The target is a RiboL-PSP-HEPN domain-containing protein from Gammaproteobacteria.

Target sequence: MNQAQVIAKVIELLGGVEQLRINSDRSLQEINSKWHQHTEIIGRVLRAHLFVEHYMAGYLVSSSSSTSRKKADKLTFAQKVDLVEKANEPQLEEFLAGIRCLNRIRNDIAHNLAIELTLDSIKDIAETKLFVALRRELAKPNEPCSQPISVIESFSKHVGVVFDSISDPNSLSKIFAKALAEQQT

Starting minibinder: MSKKEKKKKKKLKELNYKFLMLSSKLFMVKTESEESGKSSKETKEKIEEIKSEMDRVKSIFIEVLSSD

Folding the sequences together gives this model.
């Protein structure tokens, strides 16, 4: 069988020249879509994770005399979350489960390109009570965006604002905390 | 704690949460505008409206805090 006969047989088995072109185009489009989708999702999750870690570290440095910037830089994300939990900050308590979920998602993406994000897989983020209220307010008059990556990004932005607010000595959060402490003494 | 002190504490807590939500809304509007590369007149007006409401909430918070 010569080269032309082999090519003709291959085309026949694939359903003809036009079907070969259609199959090849569809396959390449699917591969390209996966490449761009996963790259975008990976980058957006990593950005969200880094953003939260940055403000979490800032909170730890500002709120603890035993946590220097150099010490904070050496801690893992999970170790930082453990220290935040020990601080017993009431304004952060509701967000801890979501922050740990974000860390699990980031770690999962690092080990498995095929990870699919679903609202169920991020429920600790998506169902954070105060965050649900914010998402609905931002979406009015429409419904909140249900795309998991968008929910993750919005959560990370909100958590960053919360950490920044409780770290700033001139914020309402600090003034409120100080007023509560003075009333209880 | 008296009923008056509990009501004041609850009001301050609500105002603080409202301020945090407005802060997050402002941040999200700003970053969405920056990432799209668009800075429309409507977006700038929305930002100023949010900032104005934040100032109002902050003023009420300070007034409530000072009222005992």
């Amino acid at each position: 069988m010569n080269q032309a006969q082999v090519i003709a047989k291959v085309i026949e088995l694939l359903g003809g020249v036009e079907q070969l072109r259609i199959n090849s185009d569809r396959s390449l489009q699917e591969i390209n879509s996966k490449w761009h989708q996963h790259t975008e999702i990976i980058g957006r999750v990593l950005r969200a994770h880094l953003f939260v870690e940055h403000y979490m570290a800032g909170y730890l440095v500002s709120s603890s005399s035993s946590t220097s910037r150099k010490k904070a830089d050496k801690l893992t994300f999970a170790q930082k979350v453990d220290l935040v939990e020990k601080a017993n900050e009431p304004q952060l308590e509701e967000f801890l489960a979501g922050i740990r979920c974000l860390n699990r998602i980031r770690n999962d993406i690092a080990h498995n390109l095929a990870i699919e994000l679903t609202l169920d897989s991020i429920k600790d983020i998506a169902e954070t009570k105060l965050f649900v209220a914010l998402r609905r307010e931002l979406a009015k008059p429409n419904e909140p965006c249900s795309q998991p990556i968008s929910v993750i990004e919005s959560f990370s932005k909100h958590v960053g604002v919360v950490f920044d607010s409780i770290s700033d000595p001139n914020s309402l959060s600090k003034i409120f905390a100080k007023a509560l402490a003075e009333q209880q003494t | 704690m008296s009923k008056k002190e509990k009501k004041k504490k609850k009001k301050l807590k609500e105002l603080n949460y409202k301020f945090l939500m407005l802060s997050s809304k402002l941040f999200m509007v700003k970053t969405e505008s920056e990432e799209s590369g668009k800075s429309s007149k409507e977006t700038k007006e929305k930002i100023e409206e949010i900032k104005s409401e934040m100032d109002r909430v902050k003023s009420i918070f300070i007034e409530v805090l000072s009222s005992d």

All structures and effects described here are computed, and none has been confirmed by experiment.

## Mutant 1: Y17E, L20A, M28L

In the binder's first helix, Tyr17 rests on target Leu130, Leu20 only grazes the surface, and Met28 lies among target Leu134, Leu138, Ser154, Lys157 and His158. Predicted affinity falls sharply, and the starting design remains the incumbent. The mutant has no reliable docked structure. Lost hydrophobic surface is a plausible cause, but the three substitutions cannot be separated.

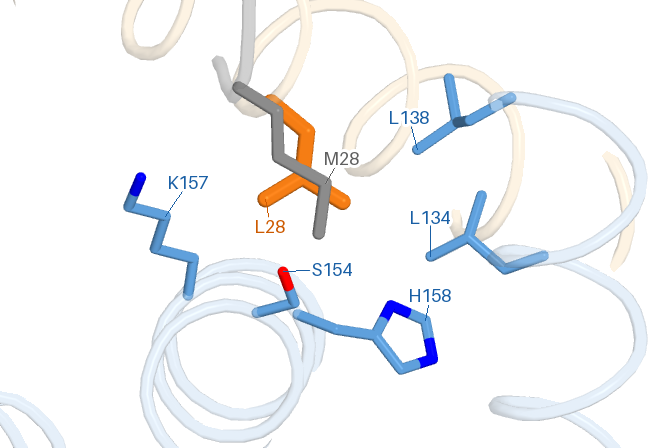
M28L beside target Leu134, Leu138, Ser154, Lys157 and His158, with the old side chain gray, the new one orange and target residues blue. Each close-up shows one of several predicted models, with close polar atoms joined by dashes; some don't hold up in repeat predictions, and the text doesn't count them.

## Mutant 2: S24N, T31Q, L65M

Binder Ser24 sits against target Leu134 and hydrogen bonds to His158. Binder Thr31 hydrogen bonds to target Lys157, while Leu65, in the second helix, brushes target Ile175. The combination is predicted to be strongly deleterious, with no dependable binding geometry. Lengthening two short hydrogen-bonding side chains may crowd the interface.

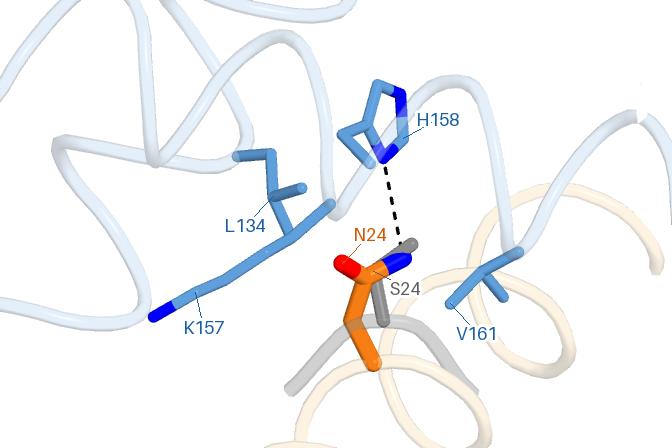
S24N with target Leu134, Lys157, His158 and Val161.

## Mutant 3: K38M

Lys38 lies in a binder loop and makes no persistent target contact. The substitution is predicted to be neutral and is not kept. Methionine does not engage the target either. A hydrogen bond appears between binder Tyr17 and the backbone of target Leu130, without evident benefit.

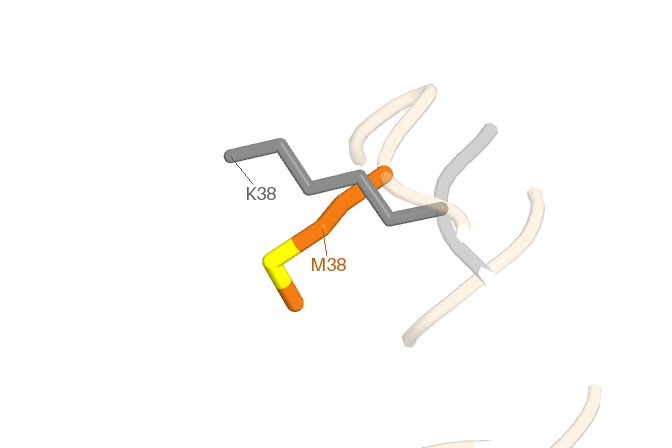
K38M, with no target residue close enough to draw.

## Mutant 4: K8Y

Lys8, early in the binder's first helix, also has no steady partner. With tyrosine here, predicted affinity falls. The ring reaches target Gln183, but binder Leu12 and Lys13 leave target Phe176, and binder Asn16 loses a hydrogen bond to target Ser173. New peripheral packing seems to come at the expense of more useful contacts.

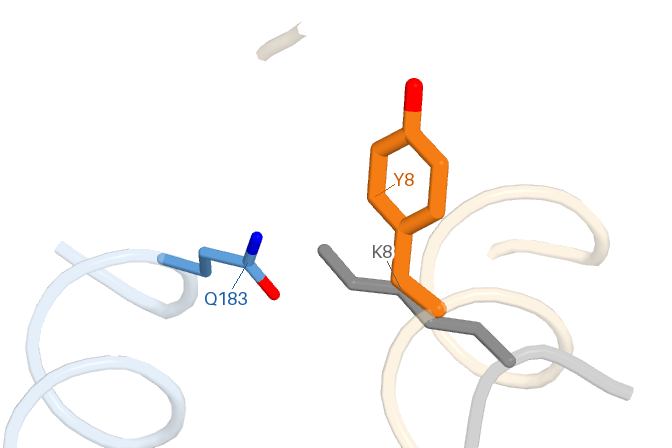
K8Y next to target Gln183.

## Mutant 5: K9L

Binder Lys9 leans on target Leu180. Predicted affinity rises, and K9L becomes the incumbent. Leucine covers target Ala179, Leu180 and Gln183, and binder Met1 now meets Gln183 too. This largely nonpolar patch probably suits a branched hydrocarbon better than a flexible, charged chain.

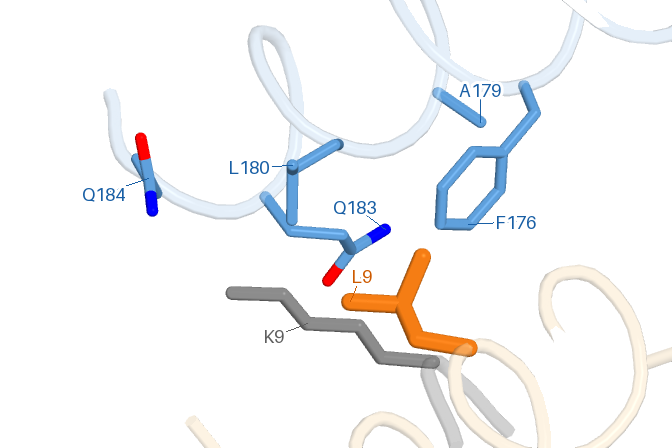
K9L with target Phe176, Ala179, Leu180, Gln183 and Gln184.

## Mutant 6: S24T

This adds a methyl group to the binder serine that contacts target Leu134 and His158. The change is predicted to be deleterious. Threonine touches both residues but loses the His158 hydrogen bond, suggesting that the site is too tight to take the methyl and keep the hydroxyl aligned.

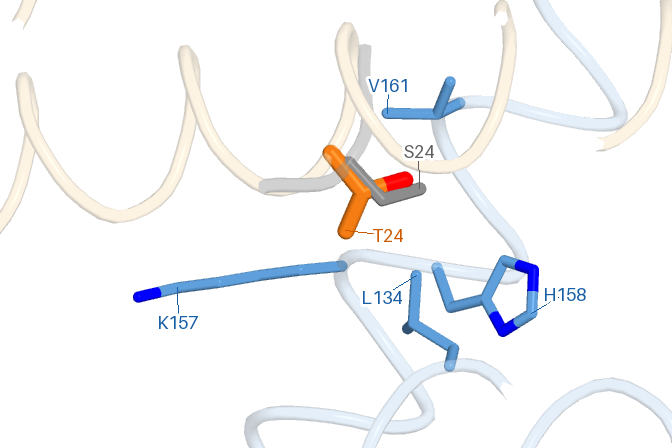
S24T with target Leu134, Lys157, His158 and Val161.

## Mutant 7: L12Y

Binder Leu12 lies against the ring of target Phe176. Tyrosine brings a large drop in predicted affinity. It still contacts Phe176, so the contacts do not readily explain the loss, although a bulkier, more polar side chain may fit less well.

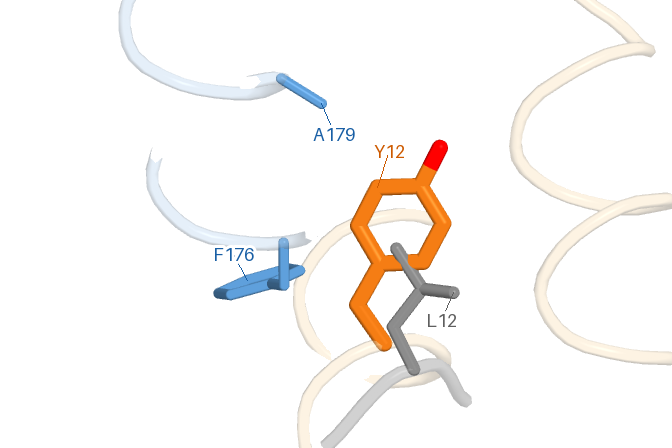
L12Y beside target Phe176 and Ala179.

## Mutant 8: N16K, F27L, E35F

Binder Asn16 hydrogen bonds to target Gln91 and to both the side chain and backbone of Ser173. Binder Phe27 contacts target Phe51, Lys157 and Val161, and binder Glu35 forms a salt bridge with target Arg47. Predicted affinity falls steeply. Lys16 keeps the Gln91 bond but not those to Ser173, Leu27 no longer reaches Phe51, and Phe35 cannot pair with Arg47. Any of these losses could contribute.

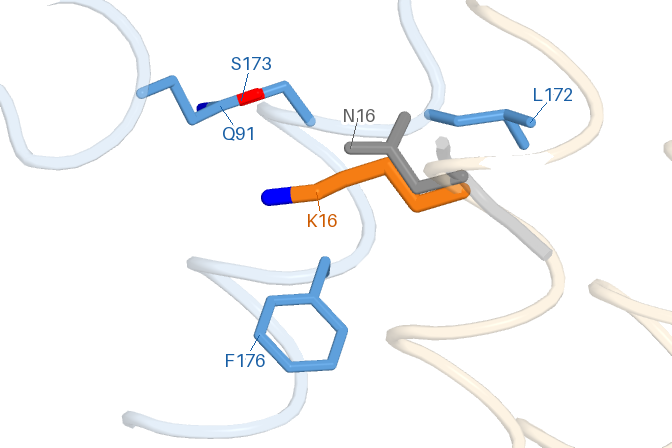
N16K with target Gln91, Leu172, Ser173 and Phe176.

## Mutant 9: L9V, L12V, F61S

Binder Leu9 covers target Ala179, Leu180 and Gln183, and binder Leu12 meets target Phe176. From the second helix, Phe61 spans target Leu172, Ile175 and Phe176. Shrinking all three is predicted to be highly deleterious. Val12 retains its contact, but Val9 disengages and Ser61 only skims Leu172. Together they probably leave this hydrophobic face poorly covered.

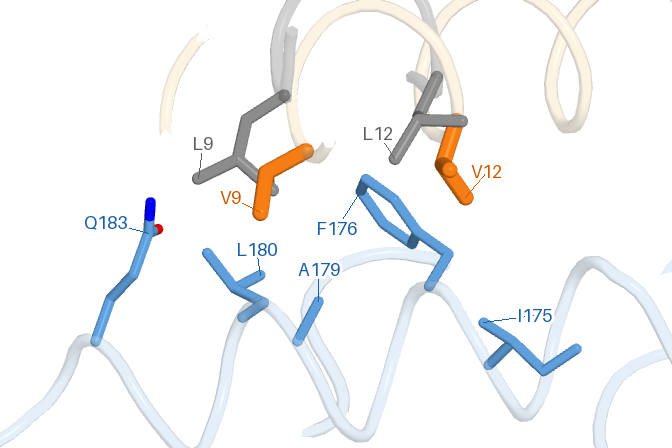
L9V and L12V with target Ile175, Phe176, Ala179, Leu180 and Gln183.

## Mutant 10: Y17P, F27L, F61K

Three binder aromatics are replaced: Tyr17 on target Leu130, Phe27 by target Phe51, Lys157 and Val161, and Phe61 over target Leu172, Ile175 and Phe176. The result is a large fall in predicted affinity. Pro17 makes no stable contact, Leu27 keeps only Lys157, and Lys61 only Leu172. Besides the lost packing, proline may distort the helix, though no single cause is isolated.

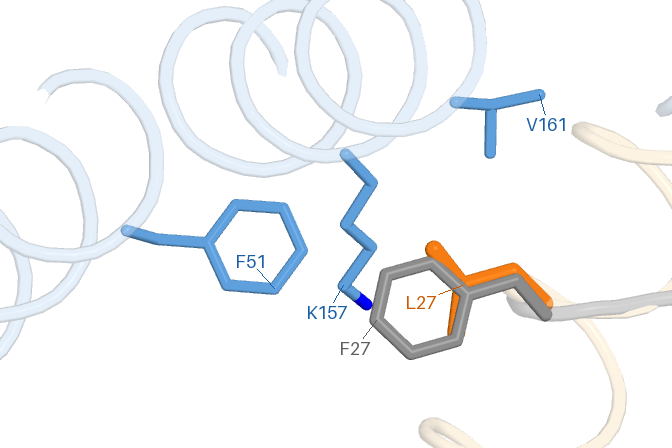
F27L with target Phe51, Lys157 and Val161.

## Mutant 11: N16S

Here binder Asn16, which links target Gln91 and Ser173, is changed alone. Predicted affinity falls. Serine touches target Leu172 but makes none of the former hydrogen bonds, presumably because it is too short to bridge those partners.

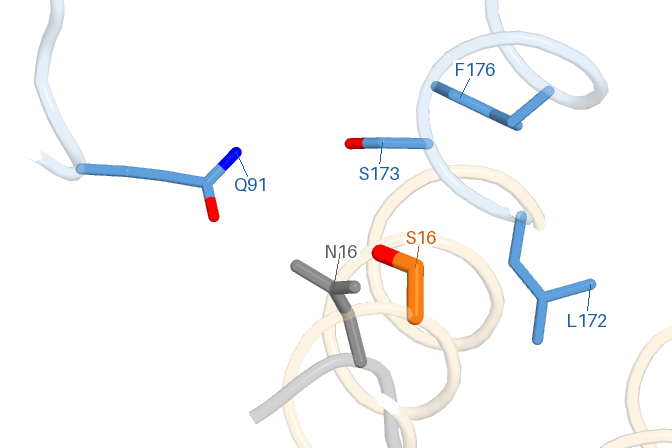
N16S with target Gln91, Leu172, Ser173 and Phe176.

## Mutant 12: M21I

In the incumbent, binder Met21 contacts target Ala133 and Leu134. Isoleucine is predicted to be beneficial and is carried forward with K9L. It packs against target Leu130, Leu134 and Glu137, and neighbouring binder Leu20 also settles on Leu130. A compact, branched side chain may fit this helical surface more snugly. The Tyr17 hydrogen bond to the target backbone is lost, so it appears dispensable.

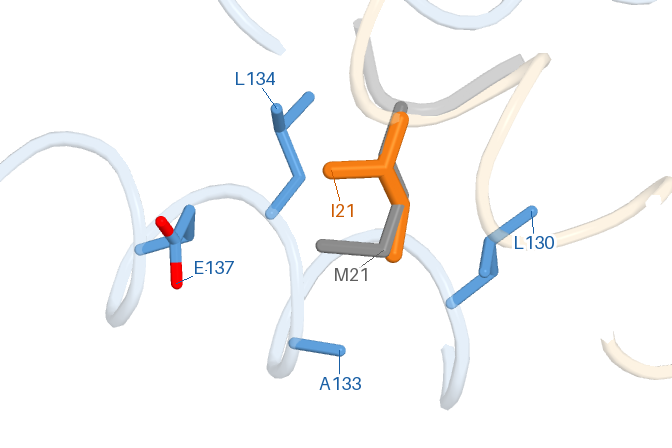
M21I with target Leu130, Ala133, Leu134 and Glu137.

## Mutant 13: F19I

Binder Phe19 rests on target Leu172. Predicted affinity drops markedly. Isoleucine scarcely reaches Leu172, and farther along the helix, binder Met1 and Leu9 lose target Gln183. The ring's reach may help set how the whole helix lies.

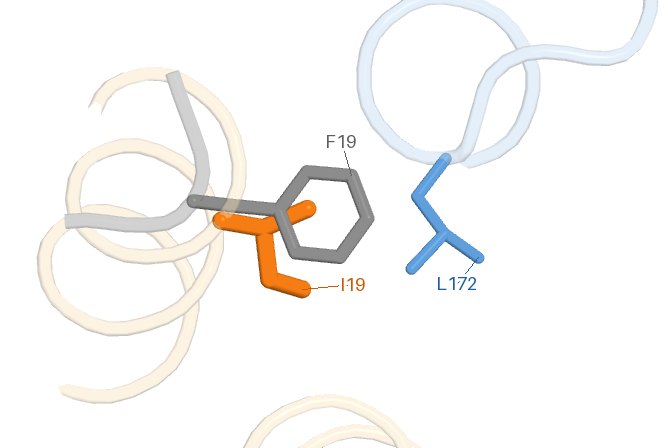
F19I beside target Leu172.

## Mutant 14: N16D

Binder Asn16 now touches target Phe176 as well as bonding to Gln91 and Ser173. Aspartate, despite its similar shape, is predicted to be strongly deleterious. The Ser173 bonds survive, but the Gln91 bond and Phe176 contact do not. Its carboxylate cannot donate a hydrogen bond and is probably costly to bury, which may explain why it fares worse than neutral serine did.

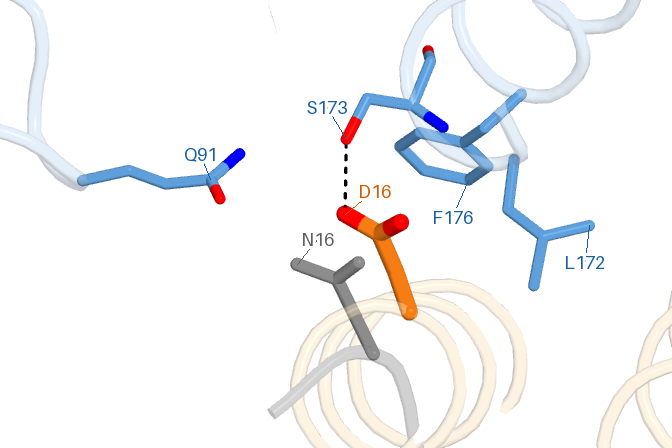
N16D with target Gln91, Leu172, Ser173 and Phe176.

## Mutant 15: L12I, I21L, M28E

Binder Leu12 contacts target Phe176, and binder Ile21 covers target Leu130, Leu134 and Glu137. Binder Met28 sits among target Leu134, Leu138, Ser154, Lys157 and His158. Predicted affinity falls a long way. Ile12 shifts to target Leu180, and Leu21 holds only Leu134. Glu28 gains a hydrogen bond to Ser154 and a salt bridge with Lys157 but leaves Leu134 and His158. The polar gains apparently do not repay the combined loss of packing.

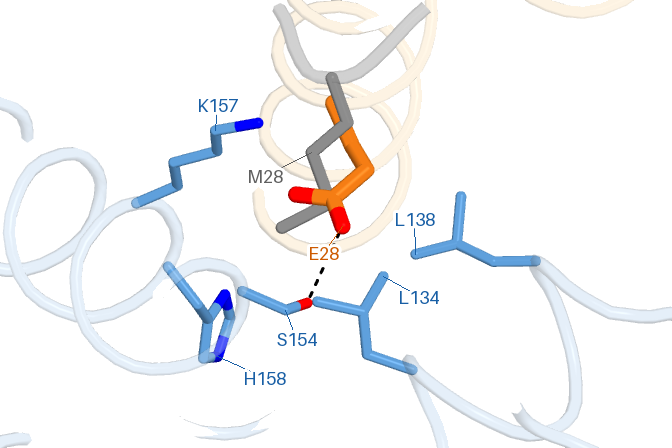
M28E with target Leu134, Leu138, Ser154, Lys157 and His158.

## Mutant 16: S24Y

Tyrosine replaces the binder serine lying against target Leu134 and His158. The predicted effect is severely deleterious, and no convincing complex emerges. Given the result with threonine, there is probably no room for a ring.

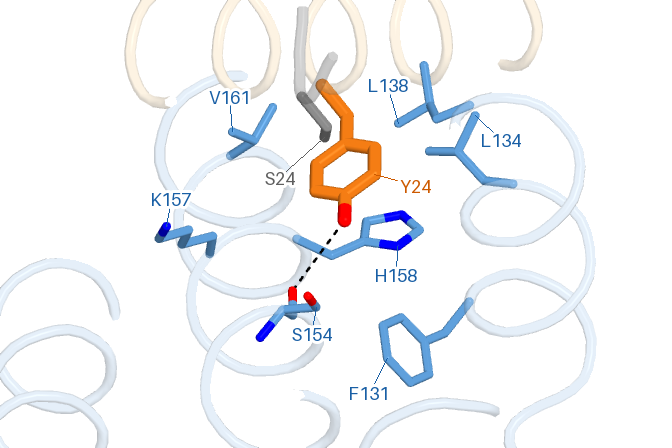
S24Y among target Phe131, Leu134, Leu138, Ser154, Lys157, His158 and Val161.

## Mutant 17: K58I

Lys58, in the binder's second helix, lies against target Leu172. With isoleucine, predicted affinity falls sharply. The shorter side chain makes only glancing contact, and binder Asn16, Leu20 and Ile21 each lose some packing. Lysine's long aliphatic stem may matter here, so a more hydrophobic residue need not pack better.

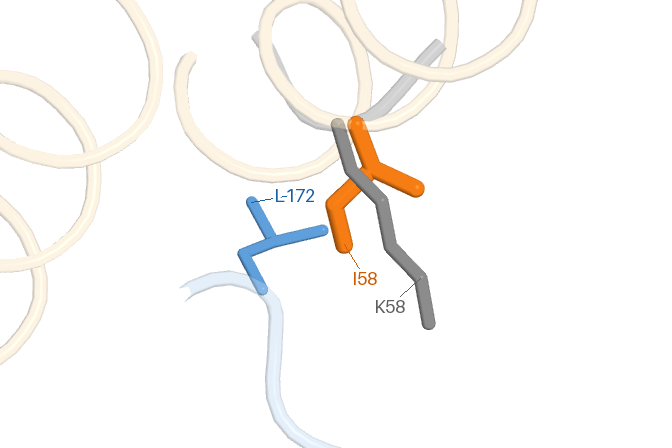
K58I beside target Leu172.

## Mutant 18: K25M, E32D, L65Y

Binder Lys25 forms a salt bridge with target Glu137 and touches Leu138. Binder Glu32 has no consistent partner, and binder Leu65 contacts target Ile175. Predicted affinity rises, making this the incumbent. Met25 gives up the salt bridge but packs on target Leu134, Glu137 and Leu138. Asp32 forms a salt bridge with target Lys157, and Tyr65 stays on Ile175. Broader packing and the new ion pair could both help, but the credit cannot be divided.

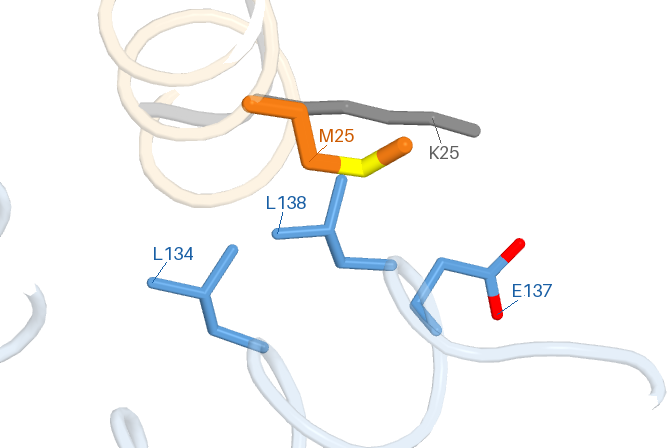
K25M with target Leu134, Glu137 and Leu138.

## What the predictions favor

The best design carries K9L, M21I, K25M, E32D and L65Y. Its interface is confidently modelled, and its predicted affinity is far above the starting design's.

Final sequence: MSKKEKKKLKKLKELNYKFLILSSMLFMVKTDSEESGKSSKETKEKIEEIKSEMDRVKSIFIEVYSSD

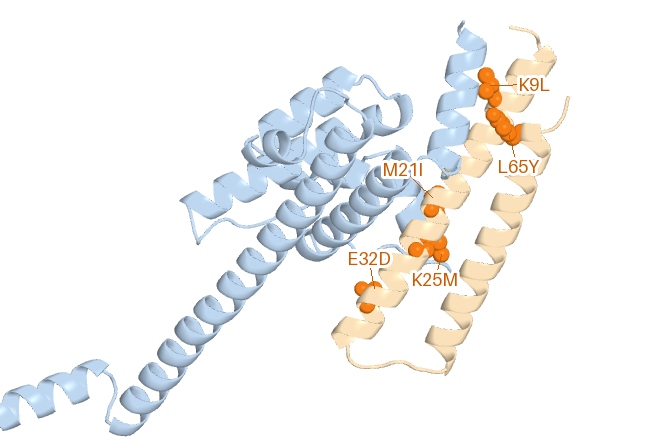
The final complex, with the target pale blue, the binder pale orange and side chains that differ from the start as orange spheres.

The predictions favor close hydrophobic coverage of two target regions. Along the target helix from Leu172 to Gln183, they prefer binder leucines at 9 and 12, phenylalanine at 19 and the long lysine at 58. Around target Leu130, Leu134 and Leu138, they favor isoleucine at 21 and are compatible with methionine at 25. Binder Tyr17, Phe27, Met28 and Phe61 also supply packing and seem worth keeping, though they were changed only in combinations.

Within that packing, two polar binder positions look exacting. Position 16 favors asparagine, whose neutral amide links target Gln91 and Ser173, and position 24 favors a small serine bonded to target His158. Nearby, binder Thr31 and Asp32 engage target Lys157, and Glu35 pairs with target Arg47, although their individual value is untested.

The predictions argue against extra bulk at 8, 12 or 24, charge at 16, and shorter side chains at 19 or 58. They also discourage adding a contact at the edge of the interface when it displaces established ones.